The target is the large ribosomal subunit protein uL16c from Oltmannsiellopsis viridis.

Target sequence: MLSPKRTKYRRYHRGRMKGKAMRGNKLTYGDFALQSLEPGWLTSRQIEAGRRVLTRYVRRTGKLWIRIFPDKPITMRPADTRMGKGKGAPEFWVAVVKPGTMIYEITGVTEPIARSAMRITAYKMPVKTQFVAR

Starting minibinder: SDEELAERLARIFDRAEEAYERGEDPAEVMRRARREAGRVLERLRRRLSRYPEFRELYERWRGYSERESPSLDLLQLFASRFQNVVEEIKRQ

Co-folded model of the target and the binder:
């Protein structure tokens, strides 16, 4: 019986330890990957833009895995007026990445095609990335 | 199959995006897409609700989909994640 929830402690940590990603830092599902080289936040829009690029290259012959998910809601403008209720809705969602985090994995294409597809995908990302091959 | 249902979910949102780009009414496009996605996900839920991986994703989907103006890009990422979860379950 698996329980993915934390036991009784849940908080948003601003502090962090120095270091590389400890999870999702190895090629697991596909033959090629796009790996983050920097810490950062990737919005759902940025992740979807990358998905669209990669899907065009692999949809008939291969598969795509998105190794991250934008689970963190970001509230950009809390209600600051005295007449409002004061609760802010999330304006967008982000995935937190660290250096070494795999963002996407693909299979079913040749390495030159994968490299070209990942290069285009990298332009959509707000962090530096590198191409990884098995 | 469960994999075909998950693929259908992804296509629903991709078609919604295409409809937006053609200039169709955004509210009608989203209402139709959400209705169709709901039917697909209910079929998947009936078959896969025993798997914790699926239940967790489904509950997160429910929380997001209850918003009045869900982001299409996040819905597309949910669909992609559902495809991966279905594959992970099948590999077991």

Nothing here is tested at the bench: every structure and every effect on binding is a model's prediction.

## Leucine 74

We begin with L74N, and predicted affinity decreases. The binder's L74, on helix 4, rests against the target's F69 and W93. With asparagine there, the model cannot place the binder reliably. Perhaps this short, polar side chain covers the aromatic surface poorly. We keep the starting sequence as our working design.

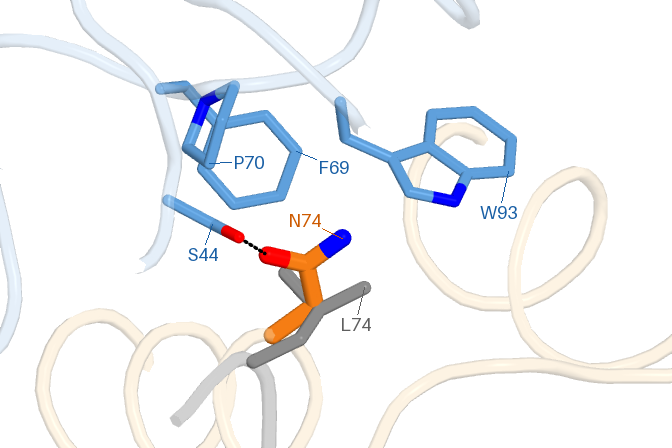
L74N near target S44, F69, P70 and W93, with the old side chain in gray, the new one in orange and target residues in blue. The close-ups each come from a single predicted structure, whose polar contacts are dashed; the text follows the consensus of the predictions, so the two can differ.

## Along helix 4

D73S+N84W+R91F is predicted to be strongly deleterious. Binder D73 hydrogen-bonds to target S44 and touches R45 and E48, N84 lies against target W65, and R91 has no lasting partner. The variant has no dependable binding mode, so we cannot single out a culprit, and we discard it.

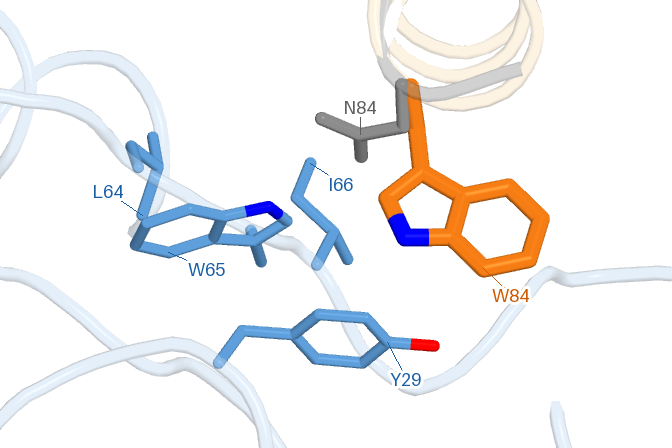
N84W near target Y29, L64, W65 and I66, with the variant laid onto the earlier design's pose.

## Leucine 77

With L77I, predicted binding is essentially unchanged. Binder L77 nestles among target S44, I47, E48 and P70. Isoleucine keeps those neighbors and adds F69, so the site seems to accept either hydrophobic shape. We stay with leucine.

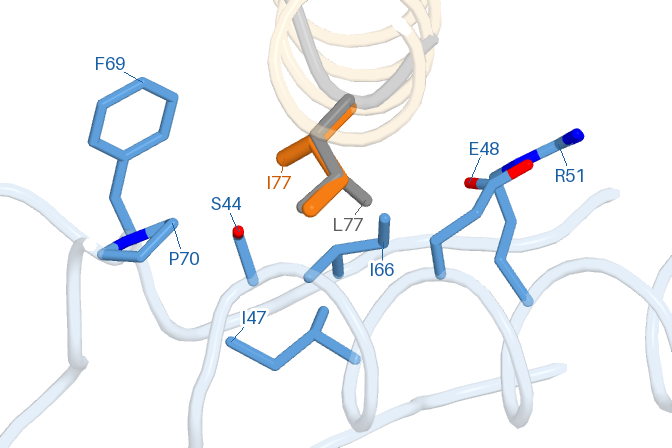
L77I among target S44, I47, E48, R51, I66, F69 and P70.

## Positions 64, 67 and 77

Predicted affinity is lower for Y64T+R67L+L77A, and we set it aside. Binder Y64 leans on target W93, while the binder's loop residue R67 grazes P90 and W93. Shrinking both Y64 and L77 plausibly removes useful packing, but the variant's placement is uncertain and the mutations cannot be judged separately.

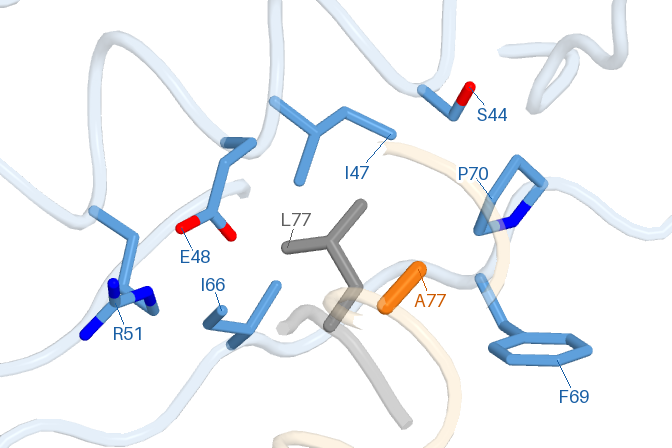
L77A among target S44, I47, E48, R51, I66, F69 and P70.

## Asparagine 84

Now take N84Q: predicted binding is improved. Like asparagine, the binder's new glutamine lies against W65 on a target strand, but it also hydrogen-bonds to the backbone of I66. The extra methylene probably brings the amide within reach. This becomes the working design.

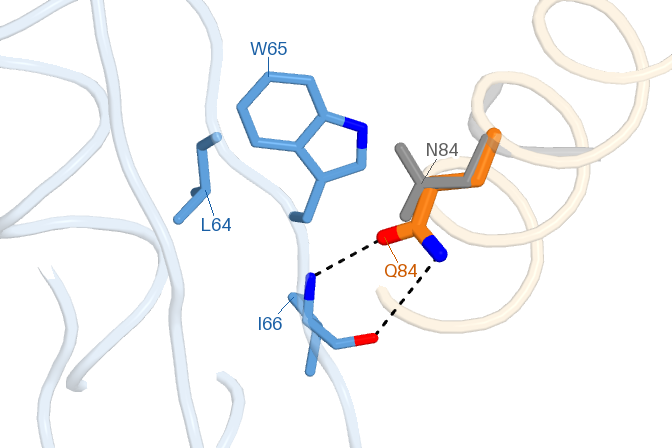
N84Q beside target L64, W65 and I66.

## Glutamate 17

E17R brings a large increase in predicted affinity. On binder helix 1, E17 forms a salt bridge with target R52 but sits near the negative E48. Arginine reverses the arrangement, pairing with E48 while lying near the positive R52. Binder Q76 also gains contact with target R51.

Why should that trade pay? Binder D14 and D73 also lie near E48 in the starting design, so a positive charge may relieve a cluster of acids. We carry R17 forward alongside Q84.

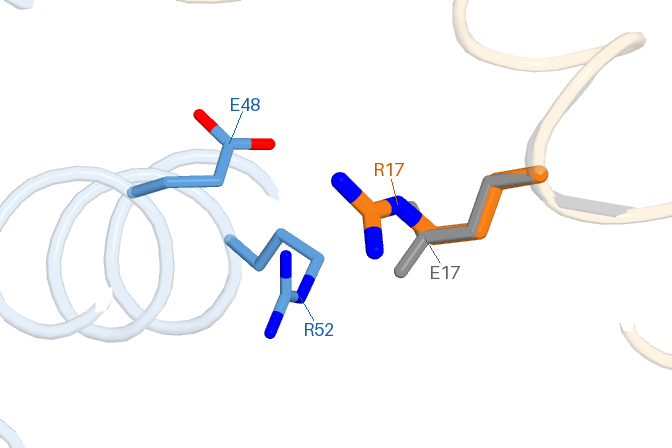
E17R near target E48 and R52, with the old binder laid onto the new pose.

## Arginine 60

R60E is predicted to be very harmful. In the working design, R60 on binder helix 3 forms a salt bridge with target D71, whereas glutamate finds no stable partner. The binder also loses the R17 bridge to E48, the Q76 contact with R51 and the R81 hydrogen bond to the I66 backbone. Repulsion from D71 may be shifting the whole interface. We retain arginine.

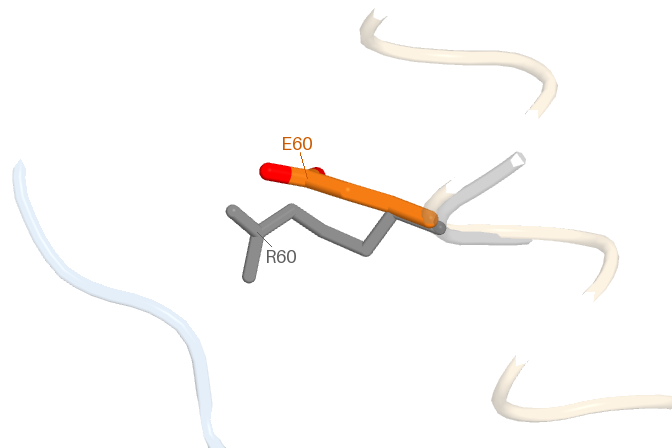
R60E, with the old binder laid onto the new pose and no target residue close enough to draw.

## Arginine 17

With R17Q, predicted binding is reduced. The binder's glutamine gives up the salt bridge to target E48 and only brushes R52. Since arginine outperforms both an acid and a neutral amide, the positive charge itself appears to matter. R17 stays.

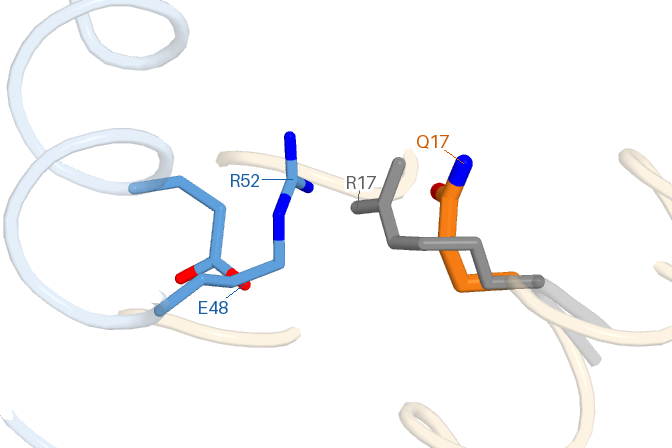
R17Q near target E48 and R52.

## Aspartate 73

Predicted affinity decreases sharply with D73Y. Binder D73 now forms a salt bridge with target R52, besides touching R45 and E48. Tyrosine lies against S44, R45 and E48 but cannot supply that charge pair. Meanwhile, binder R17 ends up near the positive target R51, L77 loses contact with E48, and R81 loses its bond to I66. A small acid seems to suit this charged helix better than a bulky ring, and we keep it.

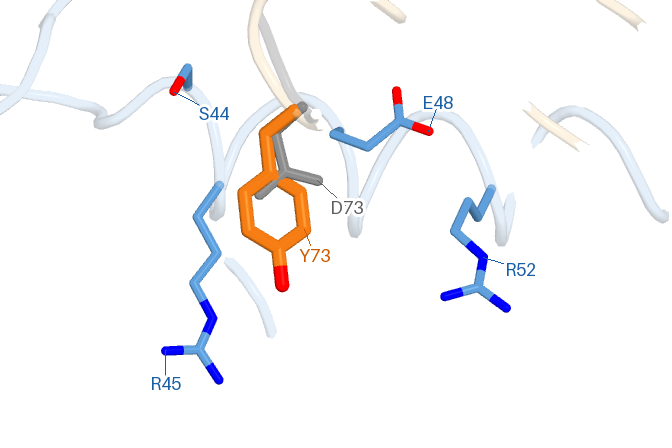
D73Y beside target S44, R45, E48 and R52.

## Glutamate 88

E88D is predicted to be neutral. Either acid on the binder only skims target Y29, so length probably matters little at this edge. Binder D14 sits near target E48 in the variant, at no evident cost. The working design stands.

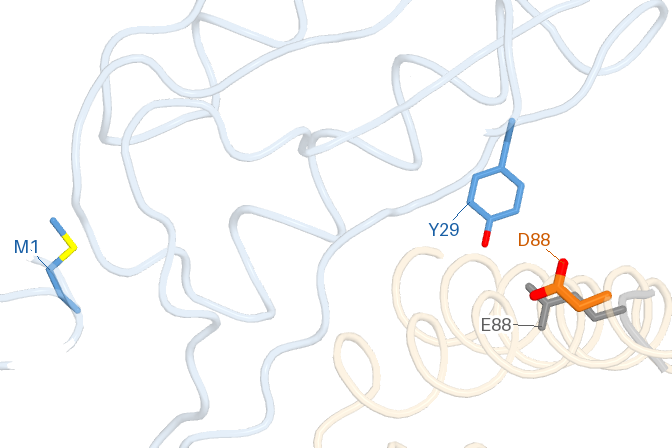
E88D near target M1 and Y29.

## Arginine 81

For R81Y, predicted affinity is lower. Binder R81 hydrogen-bonds to the backbone of target I66 and I68 and rests on F69. Tyrosine keeps the I68 bond and presses against I66, F69 and P70, but loses the I66 bond. The binder's R17–E48, L74–F69 and Q76–R51 contacts with the target also disappear. Added local packing apparently cannot make up for these losses, so arginine remains.

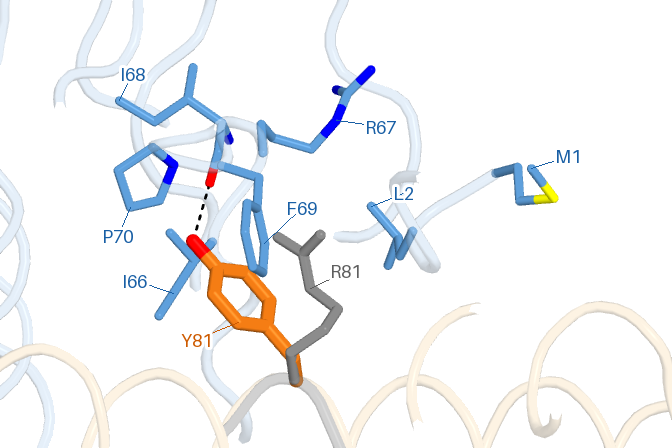
R81Y near target M1, L2, I66, R67, I68, F69 and P70.

## Back to position 60

R60Q leaves predicted binding about unchanged. The binder's glutamine loses the bridge to target D71 and merely grazes F69. Binder R81 also drops its I66 bond, and D73 lies close to the like-charged target E48. So the D71 bridge looks dispensable, and the trouble with R60E more likely comes from adding negative charge. We leave R60 in place.

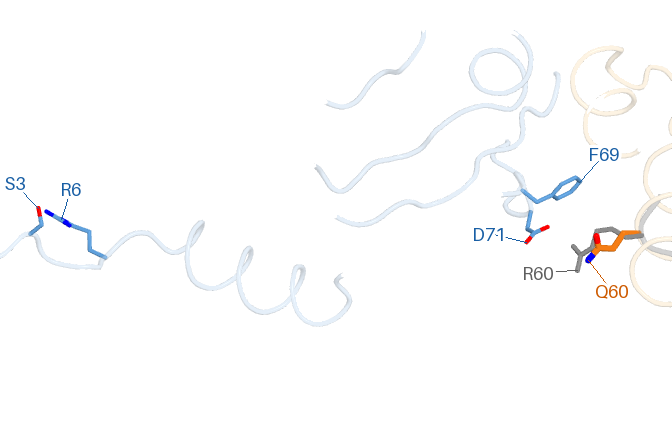
R60Q near target S3, R6, F69 and D71.

## Positions 56, 73 and 81

E56G+D73M+R81Y greatly reduces predicted binding. Binder E56 has no regular target contact, though glycine could weaken its helix. D73M removes the charge that pairs with target R52, and R81Y is already predicted to be harmful alone. Without a trustworthy pose we cannot divide the blame, and we drop the variant.

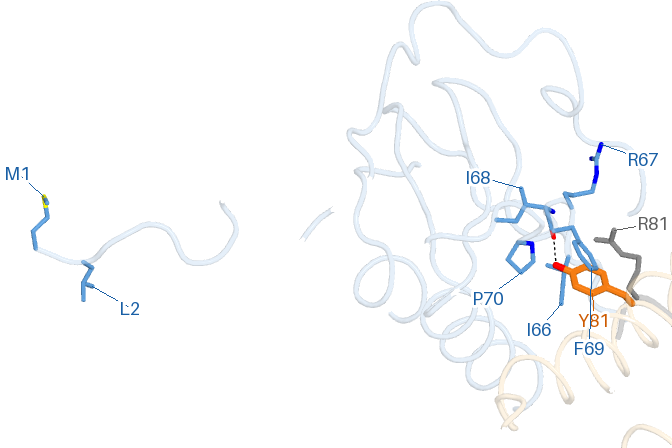
R81Y near target M1, L2, I66, R67, I68, F69 and P70.

## Positions 2, 74 and 76

D2A+L74Q+Q76A is predicted to be beneficial. Binder position 2 has no consistent target contact before or after. L74 touches target S44, F69, P70 and W93. Glutamine gives up F69, stays against S44 and W93, and hydrogen-bonds to S44 and the P70 backbone. Binder A76 keeps contact with target E48 but loses R51, and D14 lies near E48.

Compare this with L74N: glutamine may reach partners that the shorter asparagine cannot. Still, the gain belongs to the mutations as a group, and all three enter the working design.

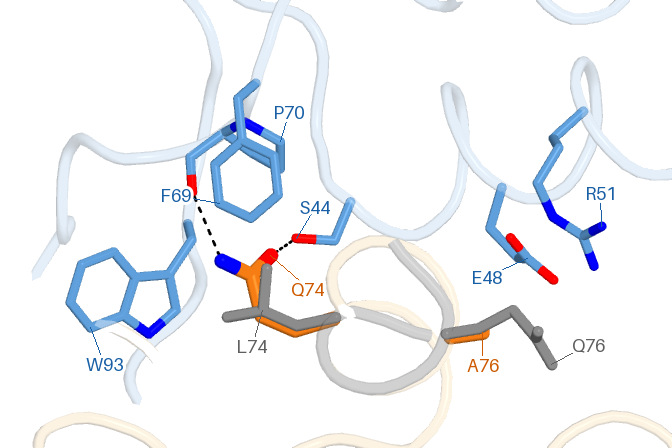
L74Q and Q76A near target S44, E48, R51, F69, P70 and W93.

## Positions 77, 78 and 87

Predicted affinity is much lower with L77A+F78Y+E87L. On the binder, this trims L77 where it meets target I47 and P70, adds a hydroxyl to F78 beside target F69, and removes the acid that pairs with target K63. Any of these could hurt, and the model settles on no convincing arrangement. We keep none of them.

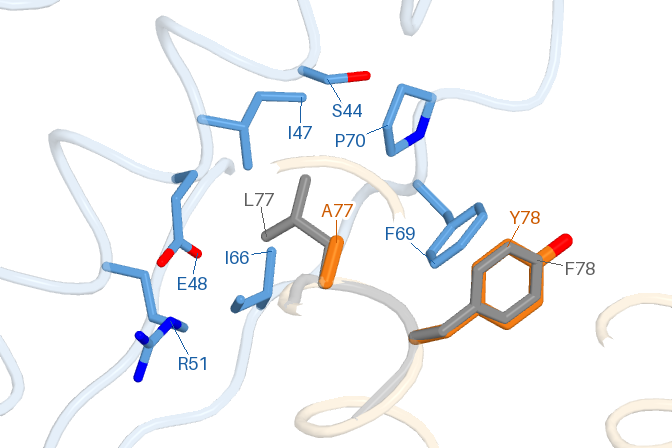
L77A and F78Y near target S44, I47, E48, R51, I66, F69 and P70, with the variant laid onto the earlier design's pose.

## Positions 60, 74 and 81

R60H+Q74L+R81Q is predicted to be highly deleterious. Binder R60 now rests on target F69, while histidine only brushes F69 and D71. Leucine at 74 regains F69 but forfeits the hydrogen bonds to S44 and P70. Q81 still touches F69 but no longer bonds to the backbone of I66 or I68. The lost hydrogen bonds are a plausible cause, though no mutation is isolated here. The working design is unchanged.

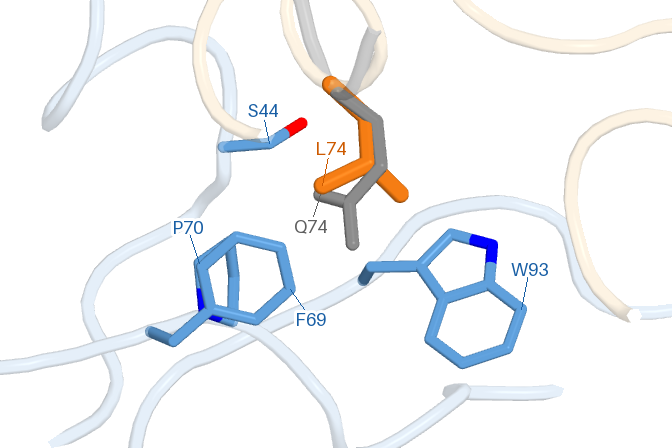
Q74L near target S44, F69, P70 and W93.

## A small side chain at 60

R60S is predicted to be harmless. Serine loses the contact with target F69, and binder R81 lets go of the I66 backbone. As with glutamine, a neutral residue appears acceptable here, but it offers no clear gain, so we keep R60.

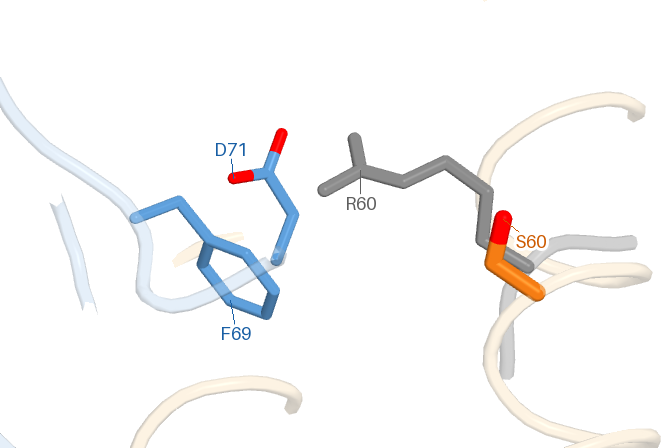
R60S near target F69 and D71.

## What the target wants

The best design overall carries D2A+E17R+L74Q+Q76A+N84Q. Its predicted affinity is far higher than that of the start, and its interface is modelled with confidence.

Final sequence: SAEELAERLARIFDRAREAYERGEDPAEVMRRARREAGRVLERLRRRLSRYPEFRELYERWRGYSERESPSLDQLALFASRFQQVVEEIKRQ

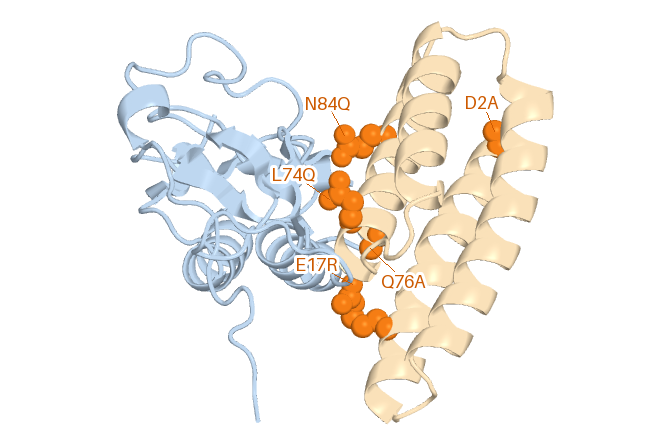
The final complex, with the target in pale blue, the binder in pale orange and side chains that differ from the start as orange spheres.

The predictions favor a binder whose helix 4 combines packing with hydrogen bonds to the target's backbone. Position 77 suits leucine or isoleucine against target I47 and P70. Arginine at 81 reaches the backbone of I66 and I68, and glutamine at 84 reaches that of I66. Glutamine at 74 bonds to S44 and P70, although its support comes only from combined mutations.

They also favor matched charges along the target's helix: binder R17 for E48, and D73 for R52. Binder D14 pairs with target R51, E87 with K63 and R67 with E91, while Y64 and F78 cover W93 and F69, but none of these is tested alone.

Binder position 60 tolerates glutamine or serine, and 88 accepts either acid. The predictions argue against glutamate at 60, losing the positive charge at 17, asparagine at 74, and tyrosine at 73 or 81.